# Design notebook: a minibinder for META domain-containing protein from Mesonia

Target, META domain-containing protein (Mesonia): MKNIGLVLIVMVFSVFGCKSPKEAVAELQSGKYDIVSINGEEIDDKAQVDINFNTEASRVTGSAGCNKYTASYTVENGMLEVKQAAVTKMSCMFMSIETQFLKAMSQVKSYKYKEDMILLLDENKNVILKGKK

Starting binder: GKTARLYIYRFSDGLEIEVEIYEENGEKESDFFIYDNEPPEDEEEFLKNIKFMIKEEYPDIEFEEIDEDN

Predicted structure:
């Protein structure tokens, strides 16, 4: 094999160096996502369930349907754990959705990004929450 | 600015926080309750999370805590 071929391989490898293993876990980013499904079922968008991540404070806030909520979280290498939430004390027509959402949030163990969505997964890698930007 | 007054009530099975929002003129604008179904492992962090949520709506608010366990 010629030395020119070796140099070309090195150059191609260097260019494809930006092509790091795509299984590398994307860092969690601050931002708001509107929840569109819980445990595989679409929810009524009038419930206005959302998740607002603040990565500087390691906190999540939002609307769970009837109530506002806040919680701390920890994140490490794509693993995400949402701690106990503090929730306001109101009732409305979306309490069933709210109960399902808060339960799903307590079961989150990891996340992944897909297009303009965040997928939150349980310990068995089932997608339990889908959020859209 | 506005003031948030937080009353801390401790029960054997949980924690309840009453929040009162006061205008600059001293009039109460609103109140509401925040609770959990079980005592938090870190009460100080739990209270900081509540204050964080309130500041999202009222960025310049001041806090006053009133511990009812006297």
């Amino acid at each position: 094999m010629k030395n020119i071929g070796l140099v070309l391989i090195v150059m191609v490898f260097s260019v494809f160096g930006c092509k790091s293993p795509k299984e590398a876990v994307a860092e969690l980013q601050s931002g708001k996502y509107d929840i569109v499904s819980i445990n595989g079922e679409e929810i009524d968008d009038k419930a206005q369930v959302d998740i607002n991540f603040n990565t500087e404070a390691s906190r999540v806030t939002g609307s769970a349907g009837c109530n506002k909520y806040t919680a701390s979280y920890t994140v490490e290498n794509g693993m995400l754990e949402v701690k106990q939430a503090a929730v306001t004390k109101m009732s409305c027509m979306f309490m069933s959705i709210e109960t399902q959402f808060l339960k799903a949030m307590s079961q989150v163990k990891s996340y992944k990004y897909k297009e303009d969505m965040i997928l939150l997964l349980d310990e068995n890698k089932n997608v339990i929450l889908k959020g859209k930007k | 600015g506005k003031t948030a007054r937080l009353y801390i009530y401790r029960f054997s099975d949980g924690l309840e926080i009453e929040v009162e929002i006061y205008e600059e003129n001293g009039e109460k604008e609103s109140d509401f309750f925040i609770y959990d179904n079980e005592p938090p492992e870190d009460e100080e962090e739990f209270l900081k999370n509540i204050k964080f949520m309130i500041k999202e709506e009222y960025p310049d608010i001041e806090f006053e805590e009133i511990d009812e366990d006297n």

The structures and the effects on binding described here are all computed: reasonable guesses from a structure prediction model, not laboratory measurements.

## Strand 3 over Ala86–Thr88, and helix 1 near Arg59

Design 1 carries Ile34Leu, in the middle of the binder's strand 3. The mutation is predicted to improve binding, and it becomes part of the template. Ile34 packs against the target's Ala86, Val87 and Thr88, and Leu34 covers the same three residues. The two side chains are equally nonpolar and equal in size, differing only in shape, so Leu may simply fit this patch a little better. Elsewhere, the binder's Asn49 now also packs on the target's Ser72.

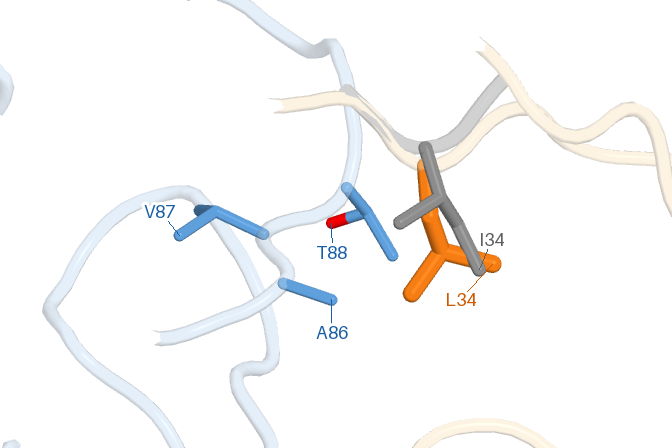
Close-up of Ile34Leu beside the target's Ala86, Val87 and Thr88, with the old side chain in gray, the new one in orange and the target's residues in blue. These views use one predicted model apiece and draw its polar contacts as dashes; the description keeps to bonds found in a majority of the models.

Design 2 carries Lys48Glu, on helix 1 of the binder. The modelled interaction gets stronger, and Glu48 joins the template. Both the old and the new side chain only graze the target's Arg59. Charge offers a likely reason: Lys48 put a positive group near the positive Arg59, whereas Glu48 is attracted to it. Nearby, the binder's Glu45 gives up a salt bridge with Arg59 and forms one with the target's Lys83, while also packing on Ser72.

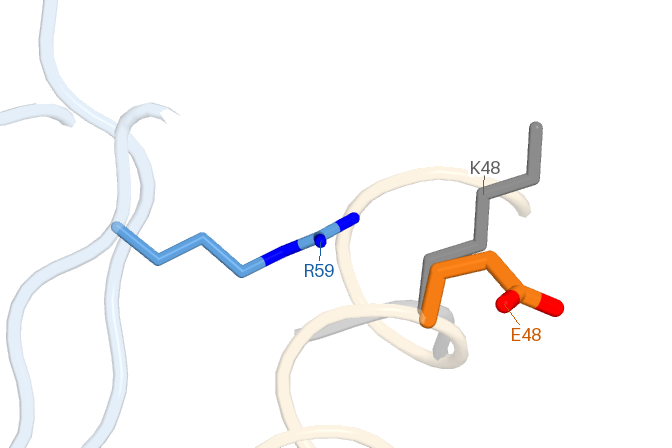
Close-up of Lys48Glu beside the target's Arg59.

Design 3 carries Asn49Ser, one residue further along helix 1. It is predicted to impair binding, so the template keeps Asn49. The contacts don't explain this. Asn49 hydrogen-bonds to the target's Arg59, uses its own backbone to hydrogen-bond to Thr70, and packs on Thr70 and Ala71. Ser49 does all of that too, and its side chain adds a hydrogen bond to the backbone of Ser72.

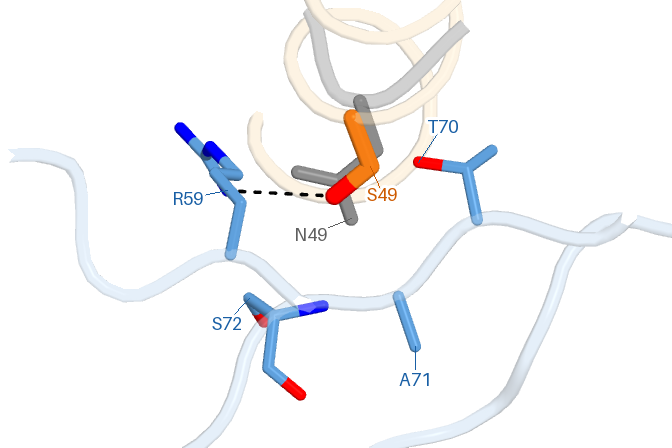
Close-up of Asn49Ser beside the target's Arg59, Thr70, Ala71 and Ser72.

Design 4 returns to strand 3 with Leu34Ala. Predicted binding becomes much weaker, and Leu34 stays. Where Leu34 packs on the target's Ala86, Val87 and Thr88, Ala34 only brushes Val87 and Thr88 and no longer meets Ala86. Size is the probable cause: Ala is nonpolar as well, but too small to fill the space Leu occupies.

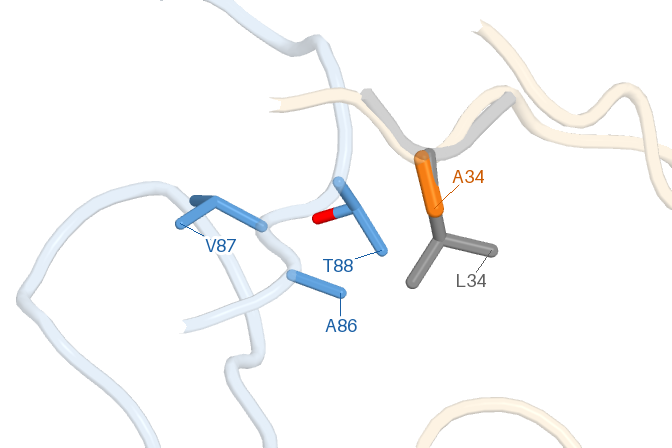
Close-up of Leu34Ala beside the target's Ala86, Val87 and Thr88.

## The end of strand 3 at Gln84, and helix 1 at Ser72

Design 5 carries Asp36Leu, near the end of strand 3. It is predicted to improve binding by a large margin, and Leu36 enters the template. Asp36 both hydrogen-bonds to and packs on the target's Gln84; Leu36 keeps only the packing. The gain probably comes from a larger, nonpolar side chain replacing a charged one here. The neighbouring loop also draws closer to Gln84, with backbone hydrogen bonds from the binder's Pro39 and Glu41 and packing by Glu41. One contact is lost, a hydrogen bond from Glu56 to the target's Asn52.

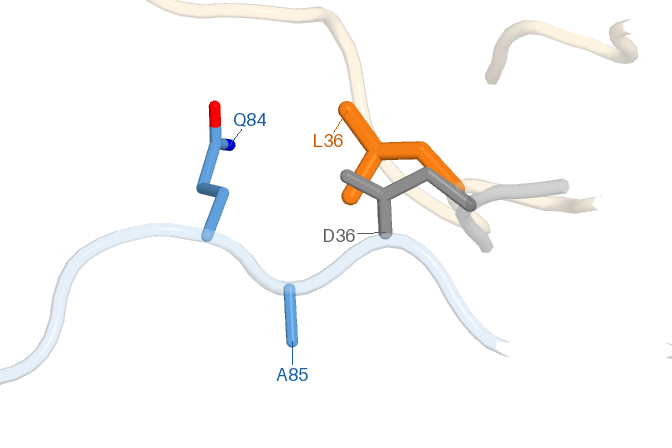
Close-up of Asp36Leu beside the target's Gln84 and Ala85.

Design 6 tries Asn49Ser again, now alongside Leu36. Once more it is predicted to impair binding, and Asn49 remains. This time a cost is visible: Ser49 lacks the hydrogen bond to the target's Arg59, and the binder's Glu45 loses its salt bridge with Lys83. Ser49 still bonds through its side chain to the backbone of Ser72, and its own backbone still reaches Thr70. The shorter side chain may hold this spot less well, though design 3 showed a similar penalty with the Arg59 bond intact.

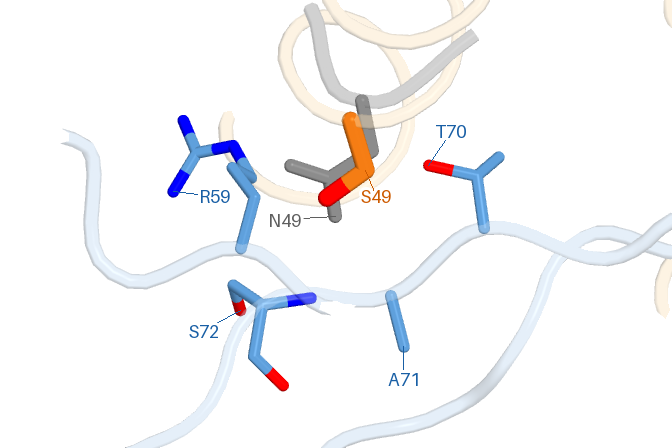
Close-up of Asn49Ser beside the target's Arg59, Thr70, Ala71 and Ser72.

Design 7 combines Asp31Glu/Glu45Asp/Asn49Ser, the first on strand 3 and the other two on helix 1. Predicted binding is essentially unchanged, and the template stays as it was. Residue 31 has no steady contact with the target in either form. Glu45 bonds to Ser72 and forms a salt bridge with Lys83; Asp45 keeps the Ser72 bond but pairs with Arg59 instead. Ser49 again bonds to Arg59 and to the backbone of Ser72. The new Arg59 pairing may offset the usual cost of Ser49, but the trial cannot separate the three mutations.

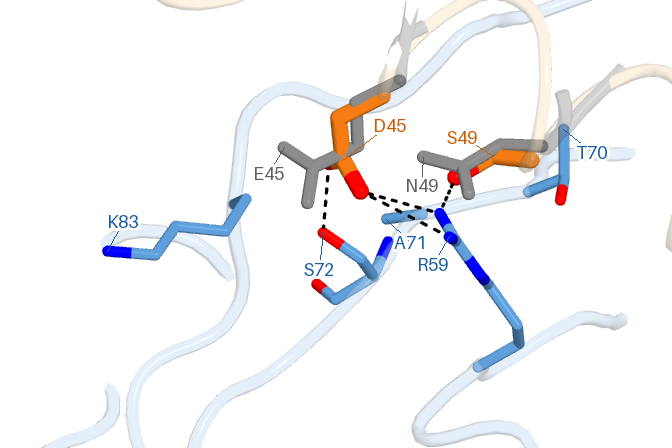
Close-up of Asn49Ser and Glu45Asp beside the target's Arg59, Thr70, Ala71, Ser72 and Lys83.

Design 8 combines Leu34Ala/Pro39Phe/Glu45Asp, spread over strand 3, the loop after it and helix 1. The modelled interaction gets much weaker, and none of the three is kept. Ala34 again loses most of the packing on Ala86, Val87 and Thr88. Phe39 only grazes Gln84, where Pro39 had a backbone hydrogen bond, and Asp45 keeps its bond to Ser72 without the salt bridge to Lys83. The loss of nonpolar bulk at position 34 is a likely contributor, since that mutation was costly alone in design 4; the shares of the other two are unknown.

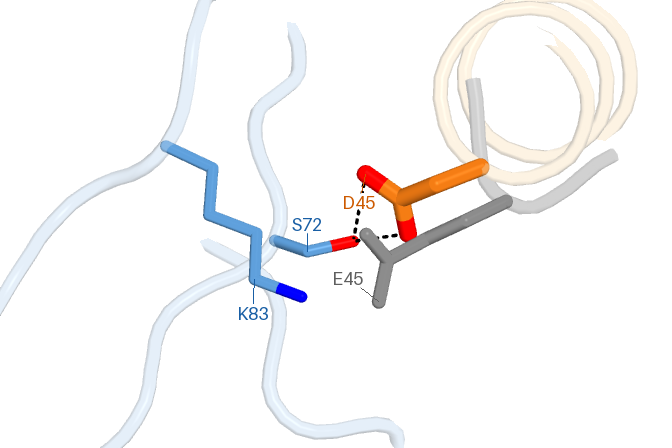
Close-up of Glu45Asp beside the target's Ser72 and Lys83.

Design 9 carries Glu45Asp alone. Binding is predicted to stay about the same, so the template keeps Glu45. Asp45 holds the hydrogen bond to the target's Ser72 but gives up the packing there and the salt bridge with Lys83. The retained negative charge and Ser72 bond may be enough to hold the position.

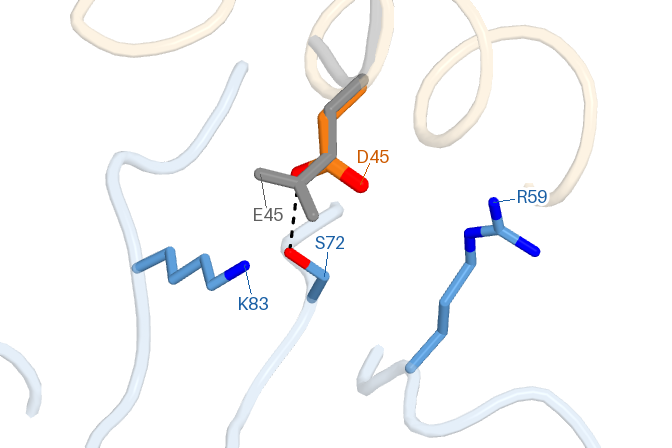
Close-up of Glu45Asp beside the target's Arg59, Ser72 and Lys83.

## Beyond the contact surface, and back to helix 1

Design 10 carries Glu68Ile, in the loop near the binder's C-terminus. The prediction barely moves, and Glu68 is retained. Neither side chain has a steady contact with the target, which probably accounts for the flat result.

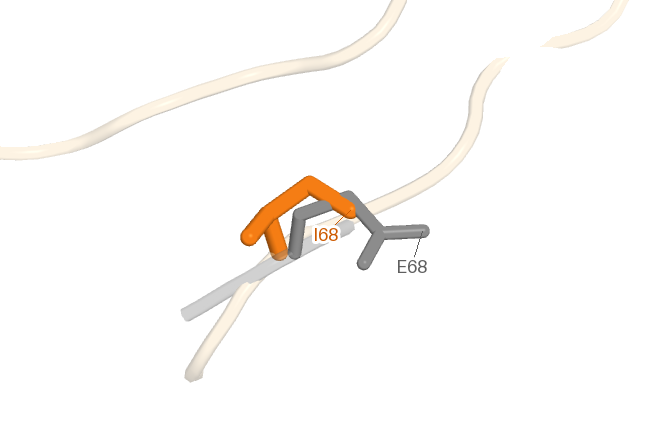
Close-up of Glu68Ile, with no target residue close enough to be drawn.

Design 11 carries Asn49His. Predicted binding drops sharply, and Asn49 stays. The model cannot place His49 with confidence, so the old contacts with Arg59, Thr70, Ala71 and Ser72 can no longer be relied on. His brings a bulkier aromatic ring, which may not fit where the smaller Asn does.

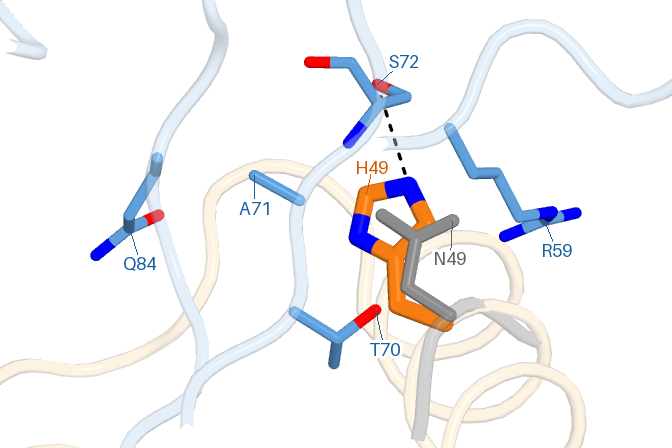
Close-up of Asn49His beside the target's Arg59, Thr70, Ala71, Ser72 and Gln84.

Design 12 combines Phe32Tyr/Glu38Lys/Glu45Met, on strand 3, the following loop and helix 1. It is predicted to impair binding severely, and the template is unchanged. Tyr32 actually packs on the target's Thr88 more firmly than Phe32 did. Lys38 still packs on Gln84 but loses a hydrogen bond to it, while Met45 packs on Ser72 without the hydrogen bond there or the salt bridge with Lys83. Losing these polar contacts may explain the drop, though no single mutation can be blamed.

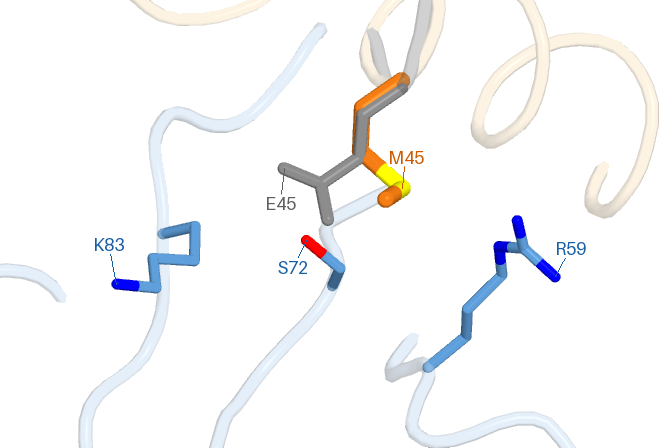
Close-up of Glu45Met beside the target's Arg59, Ser72 and Lys83.

Design 13 carries Glu56Lys, further down helix 1. The modelled interaction is about as strong as before, and Glu56 stays. Despite the reversed charge, Lys56 keeps the hydrogen bond to the target's Thr61, losing only the packing on it. Since Thr61 is uncharged, the sign of the charge may matter little here.

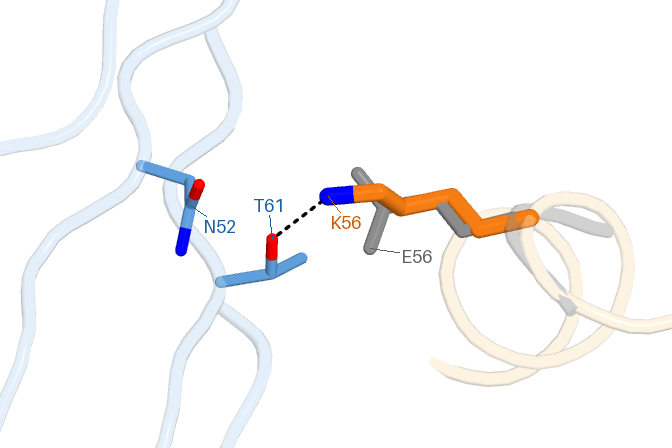
Close-up of Glu56Lys beside the target's Asn52 and Thr61.

Design 14 combines Leu15Ile/Glu45Asp/Asn49Ser, the first on strand 2 and the others on helix 1. It is predicted to improve binding, and all three enter the template. Residue 15 has no steady contact with the target before or after. Asp45 exchanges the Lys83 salt bridge for one with Arg59, adds a backbone hydrogen bond to Arg59 and keeps its bond to Ser72. Ser49 retains the Arg59 bond and gains one to the backbone of Ser72. Asp45 and Ser49 made these same contacts in design 7 without a gain, so the contacts don't explain the difference, and any effect of Ile15 remains untested alone.

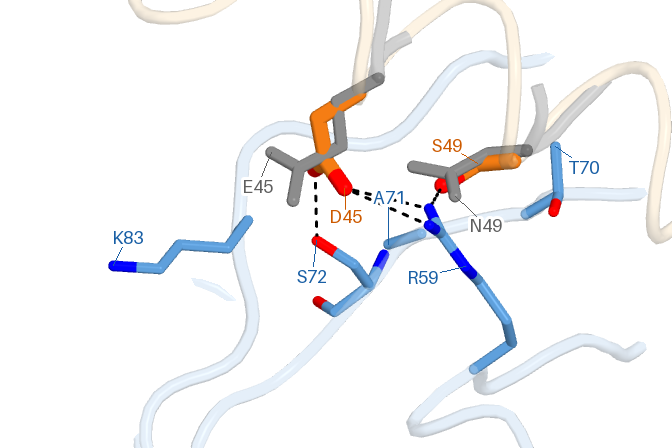
Close-up of Asn49Ser and Glu45Asp beside the target's Arg59, Thr70, Ala71, Ser72 and Lys83.

## Tyr35 on strand 3 and Phe52 on helix 1

Design 15 combines Tyr35Asn/Glu38Asp/Phe52Pro. Predicted binding collapses, and the template stands. Tyr35 shares backbone hydrogen bonding with the target's Val87 and packs on Val87, Thr88 and Lys89; Glu38 bonds to Gln84; Phe52 packs on Asn54, Ala57, Arg59 and Thr61. None of the replacements is placed reliably by the model. Pro is known to disrupt helices, which may contribute, but the mutations are not separated.

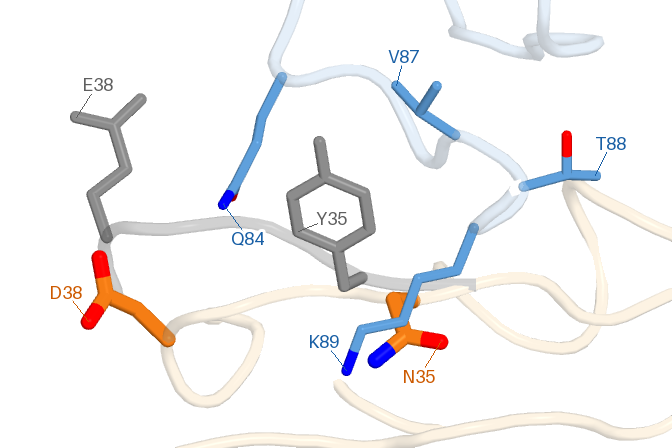
Close-up of Tyr35Asn and Glu38Asp beside the target's Gln84, Val87, Thr88 and Lys89.

Design 16 carries Phe52Glu alone. It is predicted to impair binding greatly, and Phe52 is kept. The model has no dependable position for Glu52, and the broad packing on Asn54, Ala57, Arg59 and Thr61 goes with it. A charged side chain probably cannot replace the large nonpolar ring, even with Arg59 nearby.

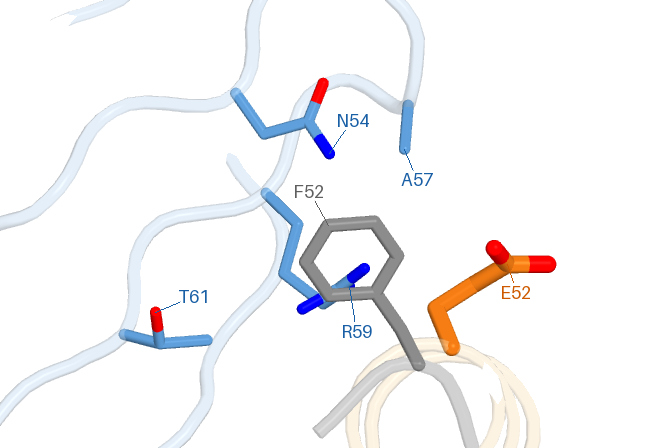
Close-up of Phe52Glu beside the target's Asn54, Ala57, Arg59 and Thr61.

Design 17 carries Tyr35Gln. The predicted strength hardly changes, so Tyr35 stays. Gln35 keeps the backbone hydrogen bonding with Val87 and the packing on Lys89, but not the packing on Val87 and Thr88. The backbone pairing may matter more here than the aromatic ring.

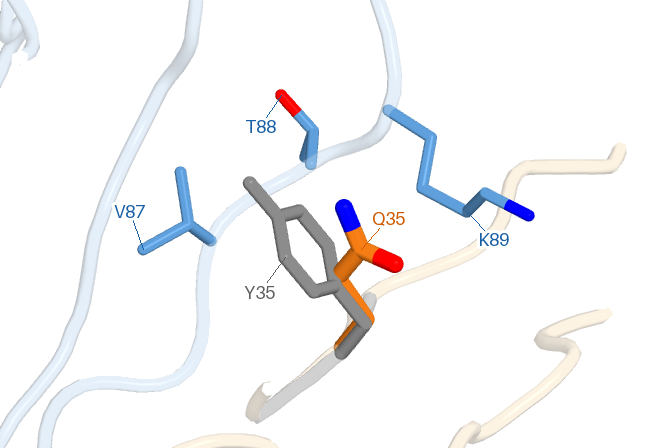
Close-up of Tyr35Gln beside the target's Val87, Thr88 and Lys89.

## The final complex

The best design overall is design 14, with Leu15Ile, Ile34Leu, Asp36Leu, Glu45Asp, Lys48Glu and Asn49Ser relative to the start. Its binding is predicted to be far stronger than the starting design's.

Final binder: GKTARLYIYRFSDGIEIEVEIYEENGEKESDFFLYLNEPPEDEEDFLESIKFMIKEEYPDIEFEEIDEDN

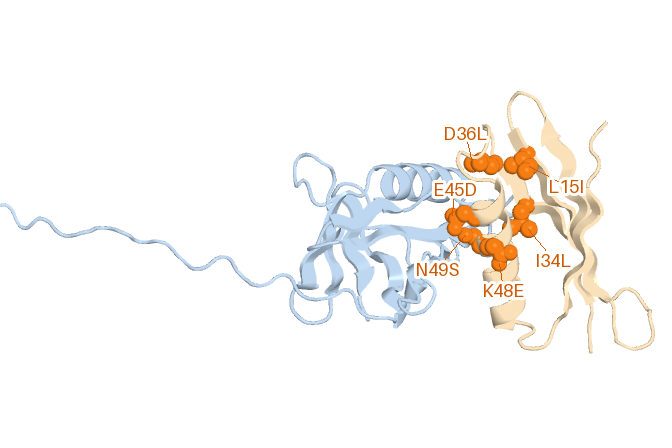
The whole final complex, with the target in pale blue, the binder in pale orange and the side chains that differ from the start as orange spheres.

## What this target wants from a binder

The predictions favor a nonpolar strand 3 against the target's Gln84–Thr88 stretch. Position 34 needs bulk: Leu is preferred to Ile, and Ala is costly. Leu also suits position 36, over Gln84, far better than Asp. At position 35, Gln does about as well as Tyr while the backbone pairing with Val87 survives.

On helix 1, position 52 calls for a large aromatic side chain among Asn54, Ala57, Arg59 and Thr61; Glu is to be avoided, and probably Pro, though Pro was tried only in company. Near Arg59, Glu is favored over Lys at position 48. Position 45 accepts Glu or Asp, both able to bond to Ser72, while Met appeared only in a combination that fared badly. Position 49 wants a small polar residue. Ser is worse than Asn on its own but belongs to the best combination, and His is strongly disfavored. Position 56 tolerates either charge as long as it reaches Thr61.